# Side-chain substitutions in an antibody Fv against a DUF3892 domain-containing protein

The target was a DUF3892 domain-containing protein: MAKWADYGISAVRYNAAHTHINRVRAHPDNGDTIGAAVEYERAVIVKAIKDGYSFITIVSSGGNWQKGQPVYIIKVNGVEYIKTVDNGKEQDNLENLPEF

The starting Fv, numbered sequentially along each chain, was: VH: QVQLVQSGAEVKKPGASVKVSCKASGYIYTFSVLHWVRQAPGQGLEWMGRIPLLNNNTKYAPRLQDRVTMTRDTSTSTVYMELSSLRSEDTAVYYCARRVHSDDTNKFYWGQGTTVTVSS VL: DVVMTQSPLSLPVTLGQPASISCKSSQSLLDSIDINYLNWFQQRPGQSPRRLIYEGSDRDSGVPDRFSGSGSGTDFTLKISRVEAEDVGVYYCMQTVQSPFTFGQGTRLEIK

Every structure and binding outcome here came from computation, and none was measured.

## CDR-H2 and CDR-H1 around target G52 and Y53

The first variant was H:N57→L (H: and L: mark the heavy and light chains, and target residues have no prefix). Its predicted binding verdict: much worsened. The asparagine, in CDR-H2, had rested against G52 in a target loop and hydrogen-bonded to its backbone. With leucine, the complex could not be modelled reliably. Leucine is similar in size but its side chain cannot hydrogen-bond, which probably left that backbone without a partner. The starting design remained the current lead.

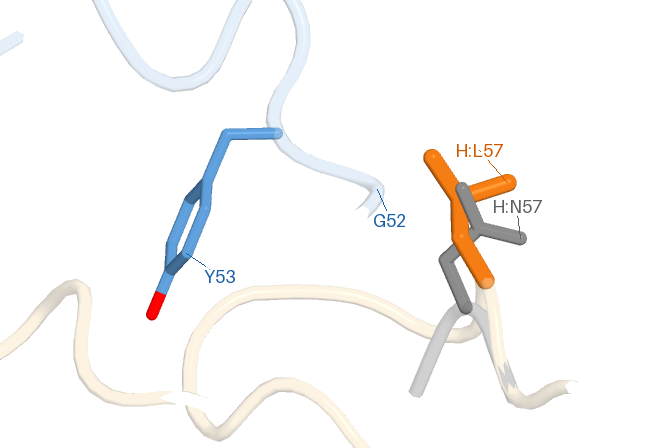
H:N57→L overlaid on the earlier pose near target G52 and Y53, with the old side chain gray, the new one orange and target residues blue. Each close-up shows one of several predicted models, with close polar atoms joined by dashes; the discussion ignores those that don't recur across predictions.

H:F31→Y was annotated as strongly affinity-reducing in the predictions. This CDR-H1 phenylalanine sat in a hydrophobic pocket lined by Y7, Y40, V44, A48, Y53 and F55, and the variant yielded no trustworthy pose. Tyrosine adds only a hydroxyl, but burying one takes both room and a hydrogen-bond partner, and the pocket probably lacked at least one of those.

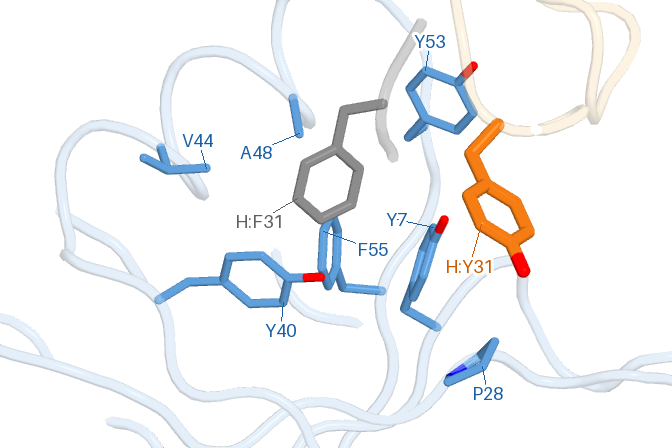
H:F31→Y overlaid on the earlier pose among target Y7, Y40, V44, A48, Y53 and F55.

## CDR-H3 on the target helix

The H:H101→Y variant was predicted to engage the target more strongly than the current lead did. Histidine had leaned on K47 and hydrogen-bonded to D51. Tyrosine kept those contacts, extended over V44 and A48, and added hydrogen bonds to the backbone of K47 and A48. Its larger ring seemed to cover more of the helix while still offering D51 a polar group. Elsewhere, L:I33 reached V46 and H:T30 left Y40. This variant became the current lead.

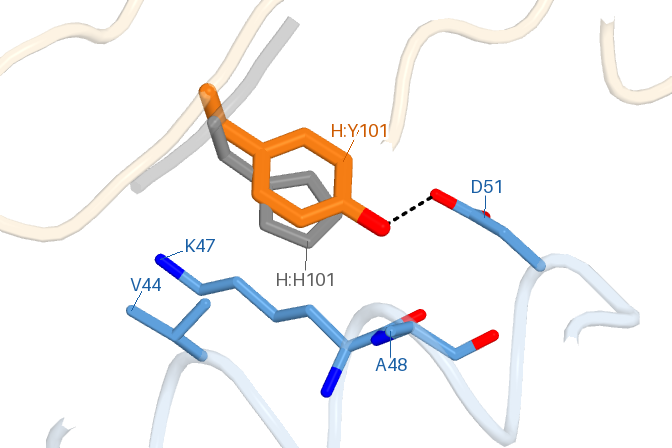
H:H101→Y beside target V44, K47, A48 and D51.

## Heavy-chain positions facing Y53 and K47

With H:L54→K, the modelled affinity seemed far lower than that of the current lead. The CDR-H2 leucine had lain against Y53, and the lysine variant could not be placed with confidence. Trading a branched hydrophobic side chain for a flexible, charged one may have loosened that contact in this background.

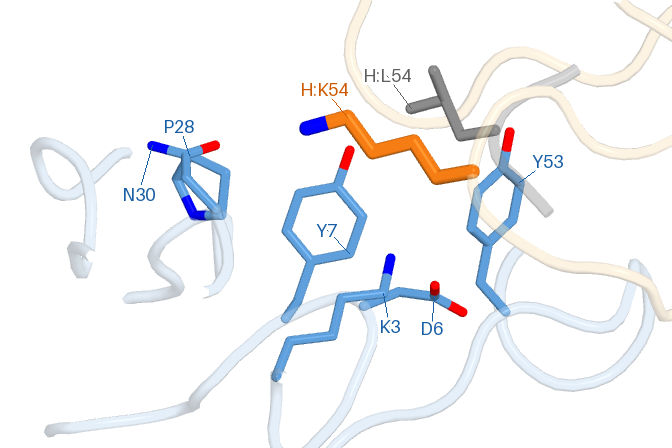
H:L54→K with target K3, D6, Y7 and Y53.

Against the target, H:L54→G also performed far worse than the current lead in the predictions. Glycine removed the side chain that had met Y53, and no dependable pose remained. Lost packing and a floppier loop were both plausible causes, and leucine stayed in place.

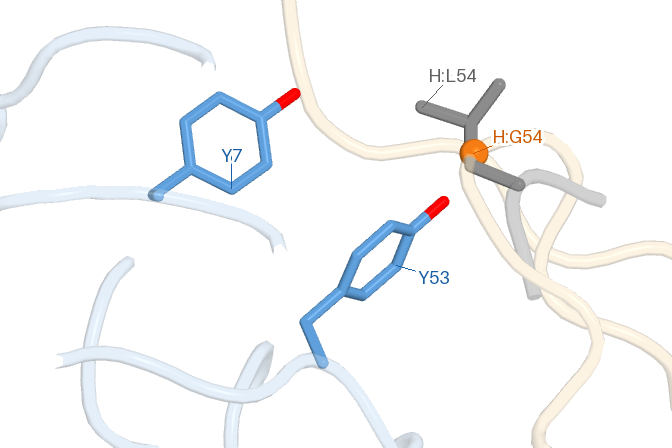
H:L54→G next to target Y7 and Y53.

For H:N106→D in CDR-H3, the computed verdict was improved binding. Asparagine and aspartate each only grazed K47, so direct contacts did not explain the gain. A negative charge near that lysine may have helped at longer range. Meanwhile H:L54 picked up contact with D6, and H:R99 lost its salt bridge to D51. The substitution was carried forward.

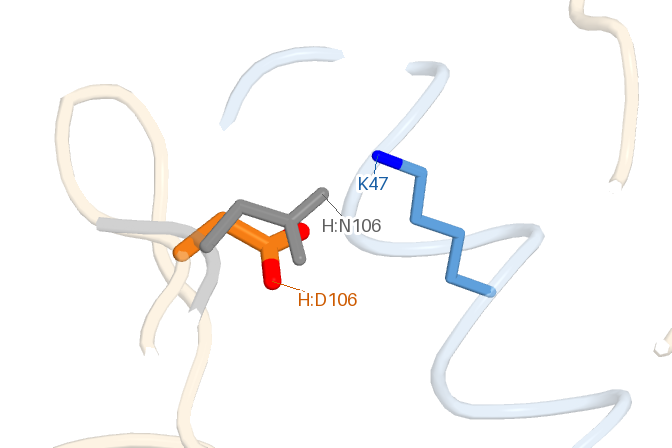
H:N106→D near target K47.

The pair H:Y29→H + H:R99→M was annotated as affinity-reducing by the computation. In CDR-H1, H:Y29 had brushed Y40, whereas histidine made no consistent contact. In CDR-H3, H:R99 had sat close to the like charge of K47, and methionine only skimmed D51.

H:D106 gained a salt bridge to K47, and H:V33 and the H:L54 backbone gained contacts with Y53. However, H:L54 came away from D6 and Y7, and H:Y101 from V44. The lost packing may have outweighed any relief of repulsion, though neither substitution could be blamed alone. Neither was kept.

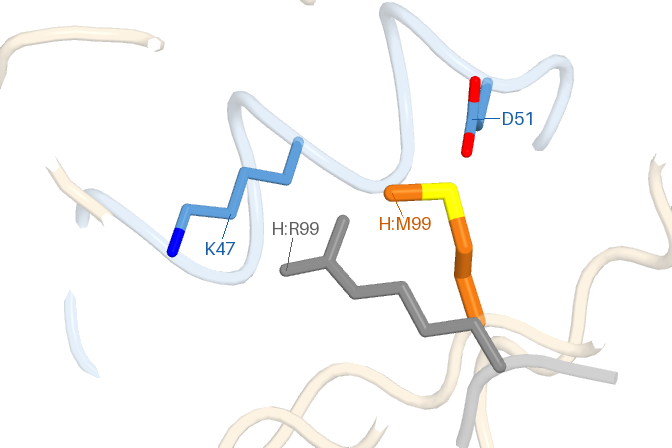
The H:R99→M substitution with target K47 and D51.

## Heavy-chain contacts from D6 to the Y40 strand

The H:N55→D variant was expected to engage the target far less strongly than the current lead did. This CDR-H2 asparagine had hydrogen-bonded to D6 and the backbone of G52, and aspartate gave no credible complex. The shapes are almost identical, but aspartate cannot donate a side-chain hydrogen bond, and it would put a negative charge beside D6. Either effect could account for the drop.

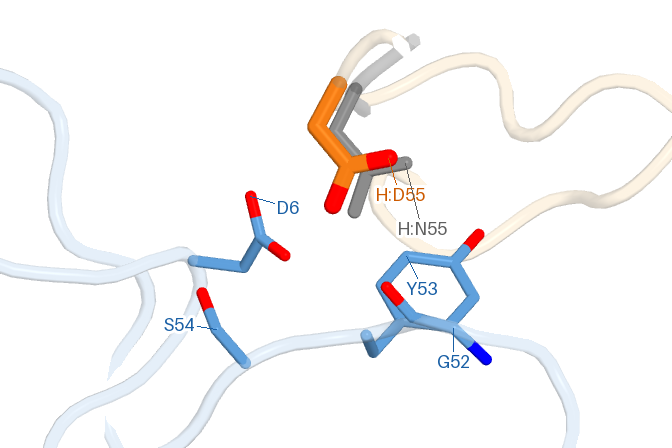
H:N55→D overlaid on the earlier pose with target D6, G52, Y53 and S54.

H:F31→Y came up again, now alongside H:Y101 and H:D106, and its computed affinity appeared far lower than the current lead's. Phenylalanine still occupied the pocket between the helix and the target's aromatic residues, and tyrosine again left the pose unresolved. The CDR-H3 changes had apparently made that pocket no more tolerant of a hydroxyl.

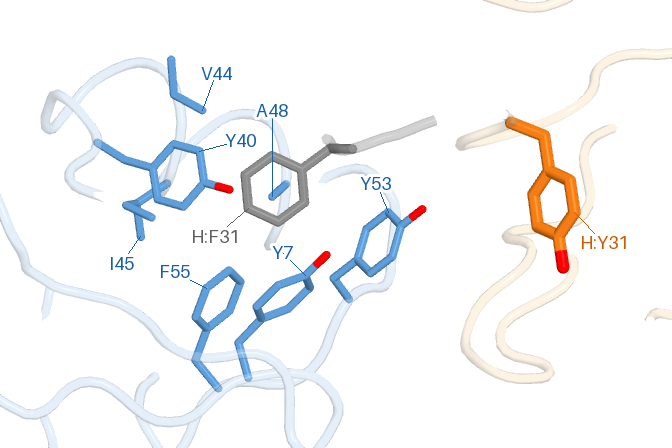
H:F31→Y overlaid on the earlier pose among target Y7, Y40, V44, I45, A48, Y53 and F55.

H:S102→Y performed worse against the target than the current lead, as modelled. The CDR-H3 serine had made only glancing contact with Y40 and V44, while tyrosine lay against the strand residues V38 and Y40. H:R99 also met K47, and salt bridges formed from H:D106 to K47 and from L:D31 to R42.

In exchange, packing was lost between H:L54 and D6, H:D103 and Y40, and L:I33 and V46. The bulky ring may have won its own contacts by shifting the rest of the interface. Serine was retained.

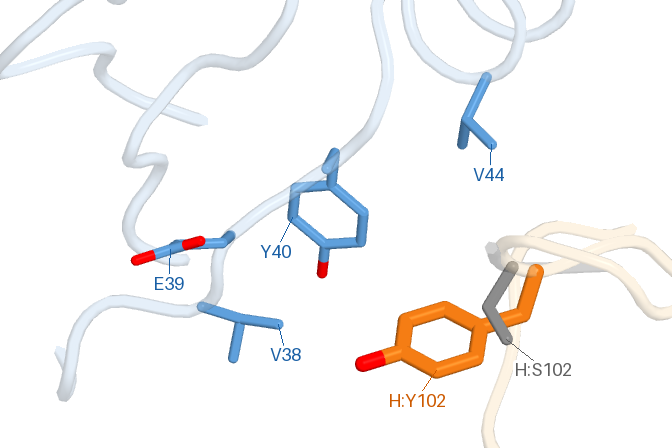
H:S102→Y beside target V38, E39, Y40 and V44.

The predicted verdict on H:L54→Q was sharply worsened binding. By this stage the leucine nestled against D6, Y7 and Y53, with its backbone hydrogen-bonded to K3. Glutamine produced no reliable pose. Its polar amide was probably a poor replacement for hydrocarbon against the tyrosine rings.

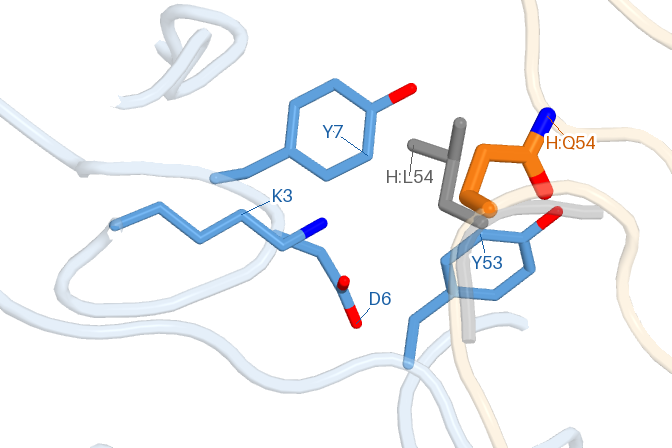
H:L54→Q overlaid on the earlier pose with target K3, D6, Y7 and Y53.

## CDR-L1 and CDR-H2 on the flanks of the site

The computed annotation for L:S32→H was roughly affinity-neutral. This CDR-L1 serine had hardly reached E80. Histidine settled against R42, V79, E80 and Y81, hydrogen-bonding to R42 and the backbone of E80. H:D106 also bridged to K47, L:I33 met R42 and L:Y37 met K50, while H:L54 lost D6. The added contacts brought no clear benefit, perhaps because exposed polar groups were already well served by water. The current lead was unchanged.

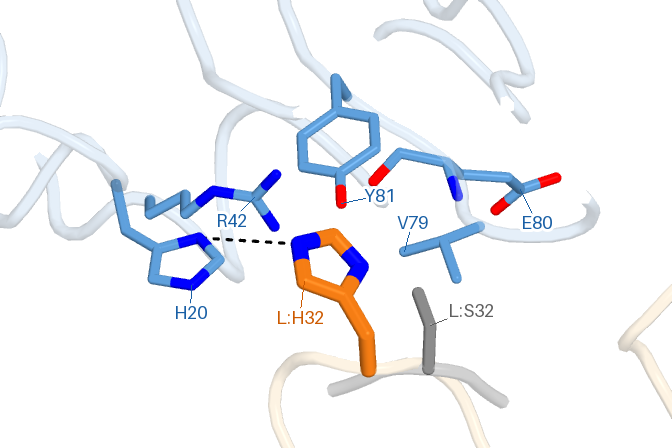
L:S32→H with target R42, V79, E80 and Y81.

The H:L54→K + L:I33→P variant engaged the target more strongly in the predictions than the current lead did. Lysine preserved leucine's contacts with D6, Y7 and Y53 and its backbone hydrogen bond to K3, presumably using its long hydrocarbon stem for the packing. Proline kept isoleucine's hold on A43 and V46 and added K47. H:Y29 gained contact with V38 and a backbone hydrogen bond to Y40, L:I35 reached K47, and H:L53 lost its backbone hydrogen bond to Y53.

Lysine alone had fared very badly in an earlier lead, so its effect evidently depended on context. Proline may have stiffened CDR-L1 in a useful shape, but it was never tried alone, and H:D106 had also arrived in between. Both substitutions were carried forward, with the credit belonging to the pair.

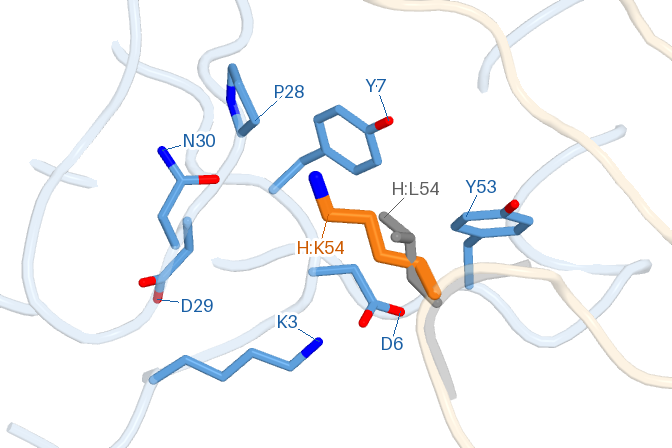
The H:L54→K substitution among target K3, D6, Y7, P28 and Y53.

## Both chains around K47

With L:E55→W, predicted affinity seemed far below that of the current lead. The CDR-L2 glutamate had formed a salt bridge with K47, and the variant had no well-defined binding mode. Tryptophan removed the complementary charge and added considerable bulk, and either could have been responsible.

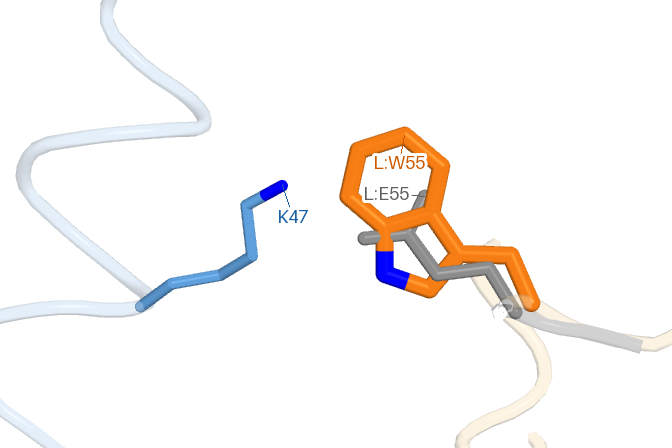
L:E55→W overlaid on the earlier pose beside target K47.

Against the target, the reversion H:Y101→H was computed to perform far worse than the current lead. Tyrosine had covered V44, K47, A48 and D51, hydrogen-bonding to D51 and the helix backbone. Histidine had supported a pose in the starting design but gave no convincing one here, suggesting that the altered interface had come to rely on the larger ring.

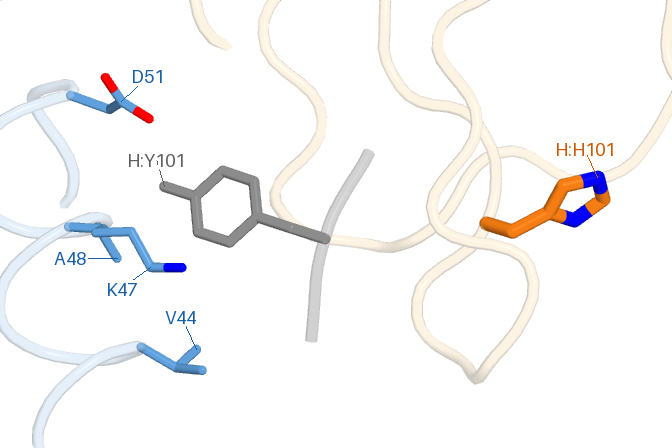
H:Y101→H overlaid on the earlier pose with target V44, K47, A48 and D51.

For L:Y37→W in CDR-L1, the modelled binding verdict was about steady. Tyrosine had been at the edge of contact with K47 and K50, and the larger indole rested against both. L:S32 gained a backbone hydrogen bond to K50, but L:I35 lost K47. This looked like an exchange of comparable contacts on flexible lysines, and it was not adopted.

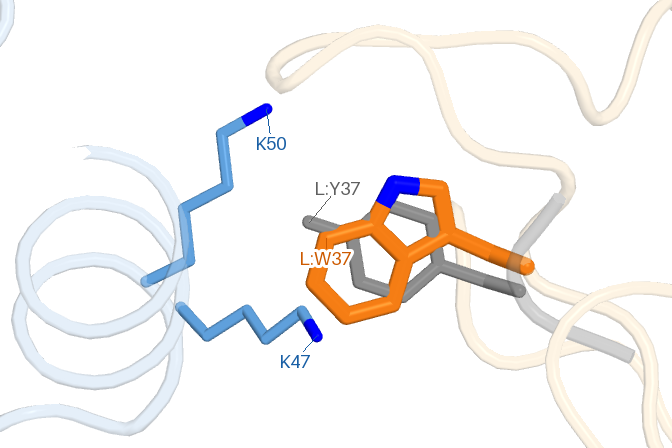
L:Y37→W next to target K47 and K50.

L:I35→E, in the same loop, was annotated as essentially neutral for predicted affinity. Isoleucine's nonpolar contact with K47 became a salt bridge to the same residue. An exposed ion pair often only repays the cost of shedding water, which may have been the case here. The current lead kept isoleucine.

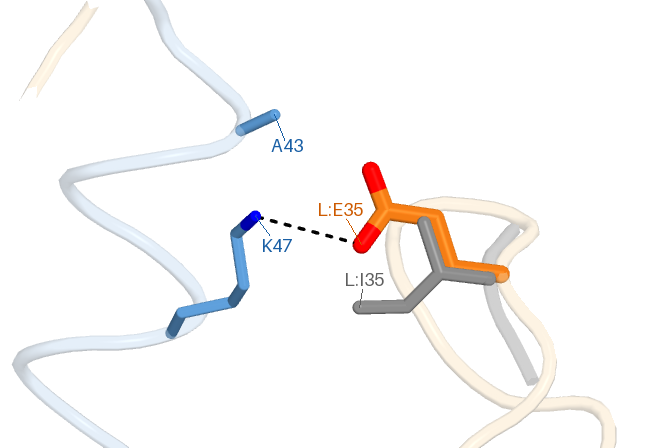
L:I35→E with target A43 and K47.

The H:Y101→V + H:S102→V variant was predicted to engage the target far less strongly than the current lead did. H:Y101 had spanned the helix from V44 to D51, while H:S102 only brushed V44, and the variant could not be positioned reliably. Valine has neither tyrosine's reach nor its hydroxyl. That made the loss of H:Y101 a likely cause, in line with the reversion, although the two valines were not tested separately.

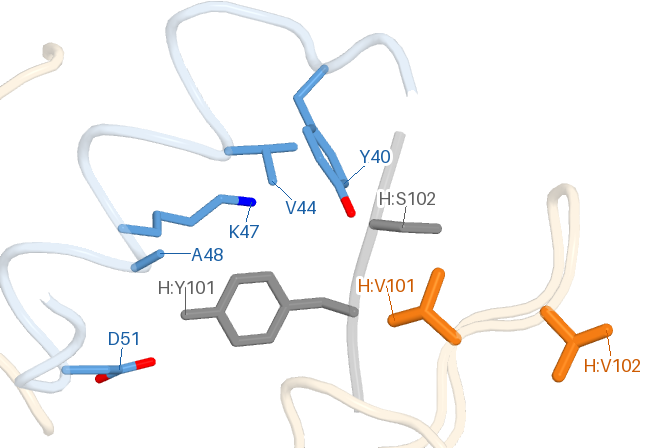
H:Y101→V + H:S102→V overlaid on the earlier pose with target Y40, V44, K47, A48 and D51.

## The interface as a whole

The best design carried H:L54→K + H:H101→Y + H:N106→D + L:I33→P. Its predicted binding was far better than that of the starting design, and its interface was modelled with confidence.

Its sequence was: VH: QVQLVQSGAEVKKPGASVKVSCKASGYIYTFSVLHWVRQAPGQGLEWMGRIPLKNNNTKYAPRLQDRVTMTRDTSTSTVYMELSSLRSEDTAVYYCARRVYSDDTDKFYWGQGTTVTVSS VL: DVVMTQSPLSLPVTLGQPASISCKSSQSLLDSPDINYLNWFQQRPGQSPRRLIYEGSDRDSGVPDRFSGSGSGTDFTLKISRVEAEDVGVYYCMQTVQSPFTFGQGTRLEIK

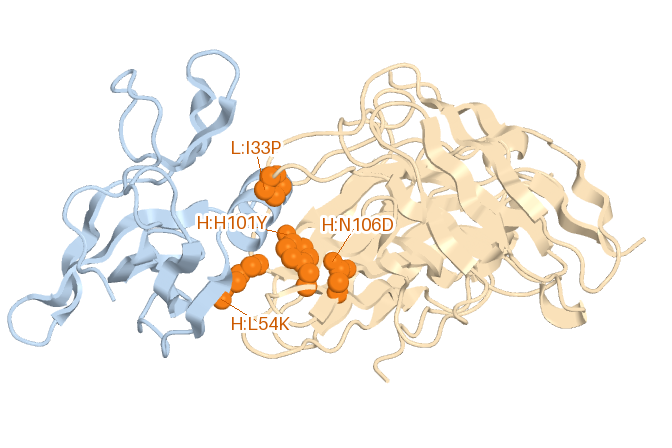
The final complex, with the target pale blue, the binder pale orange and the side chains that differ from the start as orange spheres.

The predictions favored aromatic anchors on the target helix: phenylalanine at H:31 in the pocket beside V44 and A48, and tyrosine at H:101, combining helix coverage with a hydrogen bond to D51. Around D6 and G52 they favored neutral, hydrogen-bonding asparagines at H:55 and H:57. Near K47 they preferred acidic residues at L:55 and H:106, although another at L:35 added nothing. H:54 appeared to need hydrocarbon against Y7 and Y53, supplied by leucine, or by lysine in the design that also had proline at L:33. Salt bridges from H:D103 to R23 and from L:D31 to K50 appeared in both the starting and best designs but were never tested directly.

The predictions argued against a hydroxyl in the H:31 pocket, an acid at H:55, leucine at H:57, glycine or glutamine at H:54, a smaller residue at H:101, and bulky rings at H:102 or L:55. Larger side chains at L:32 and L:37 were tolerated, but their extra contacts did not improve predicted binding.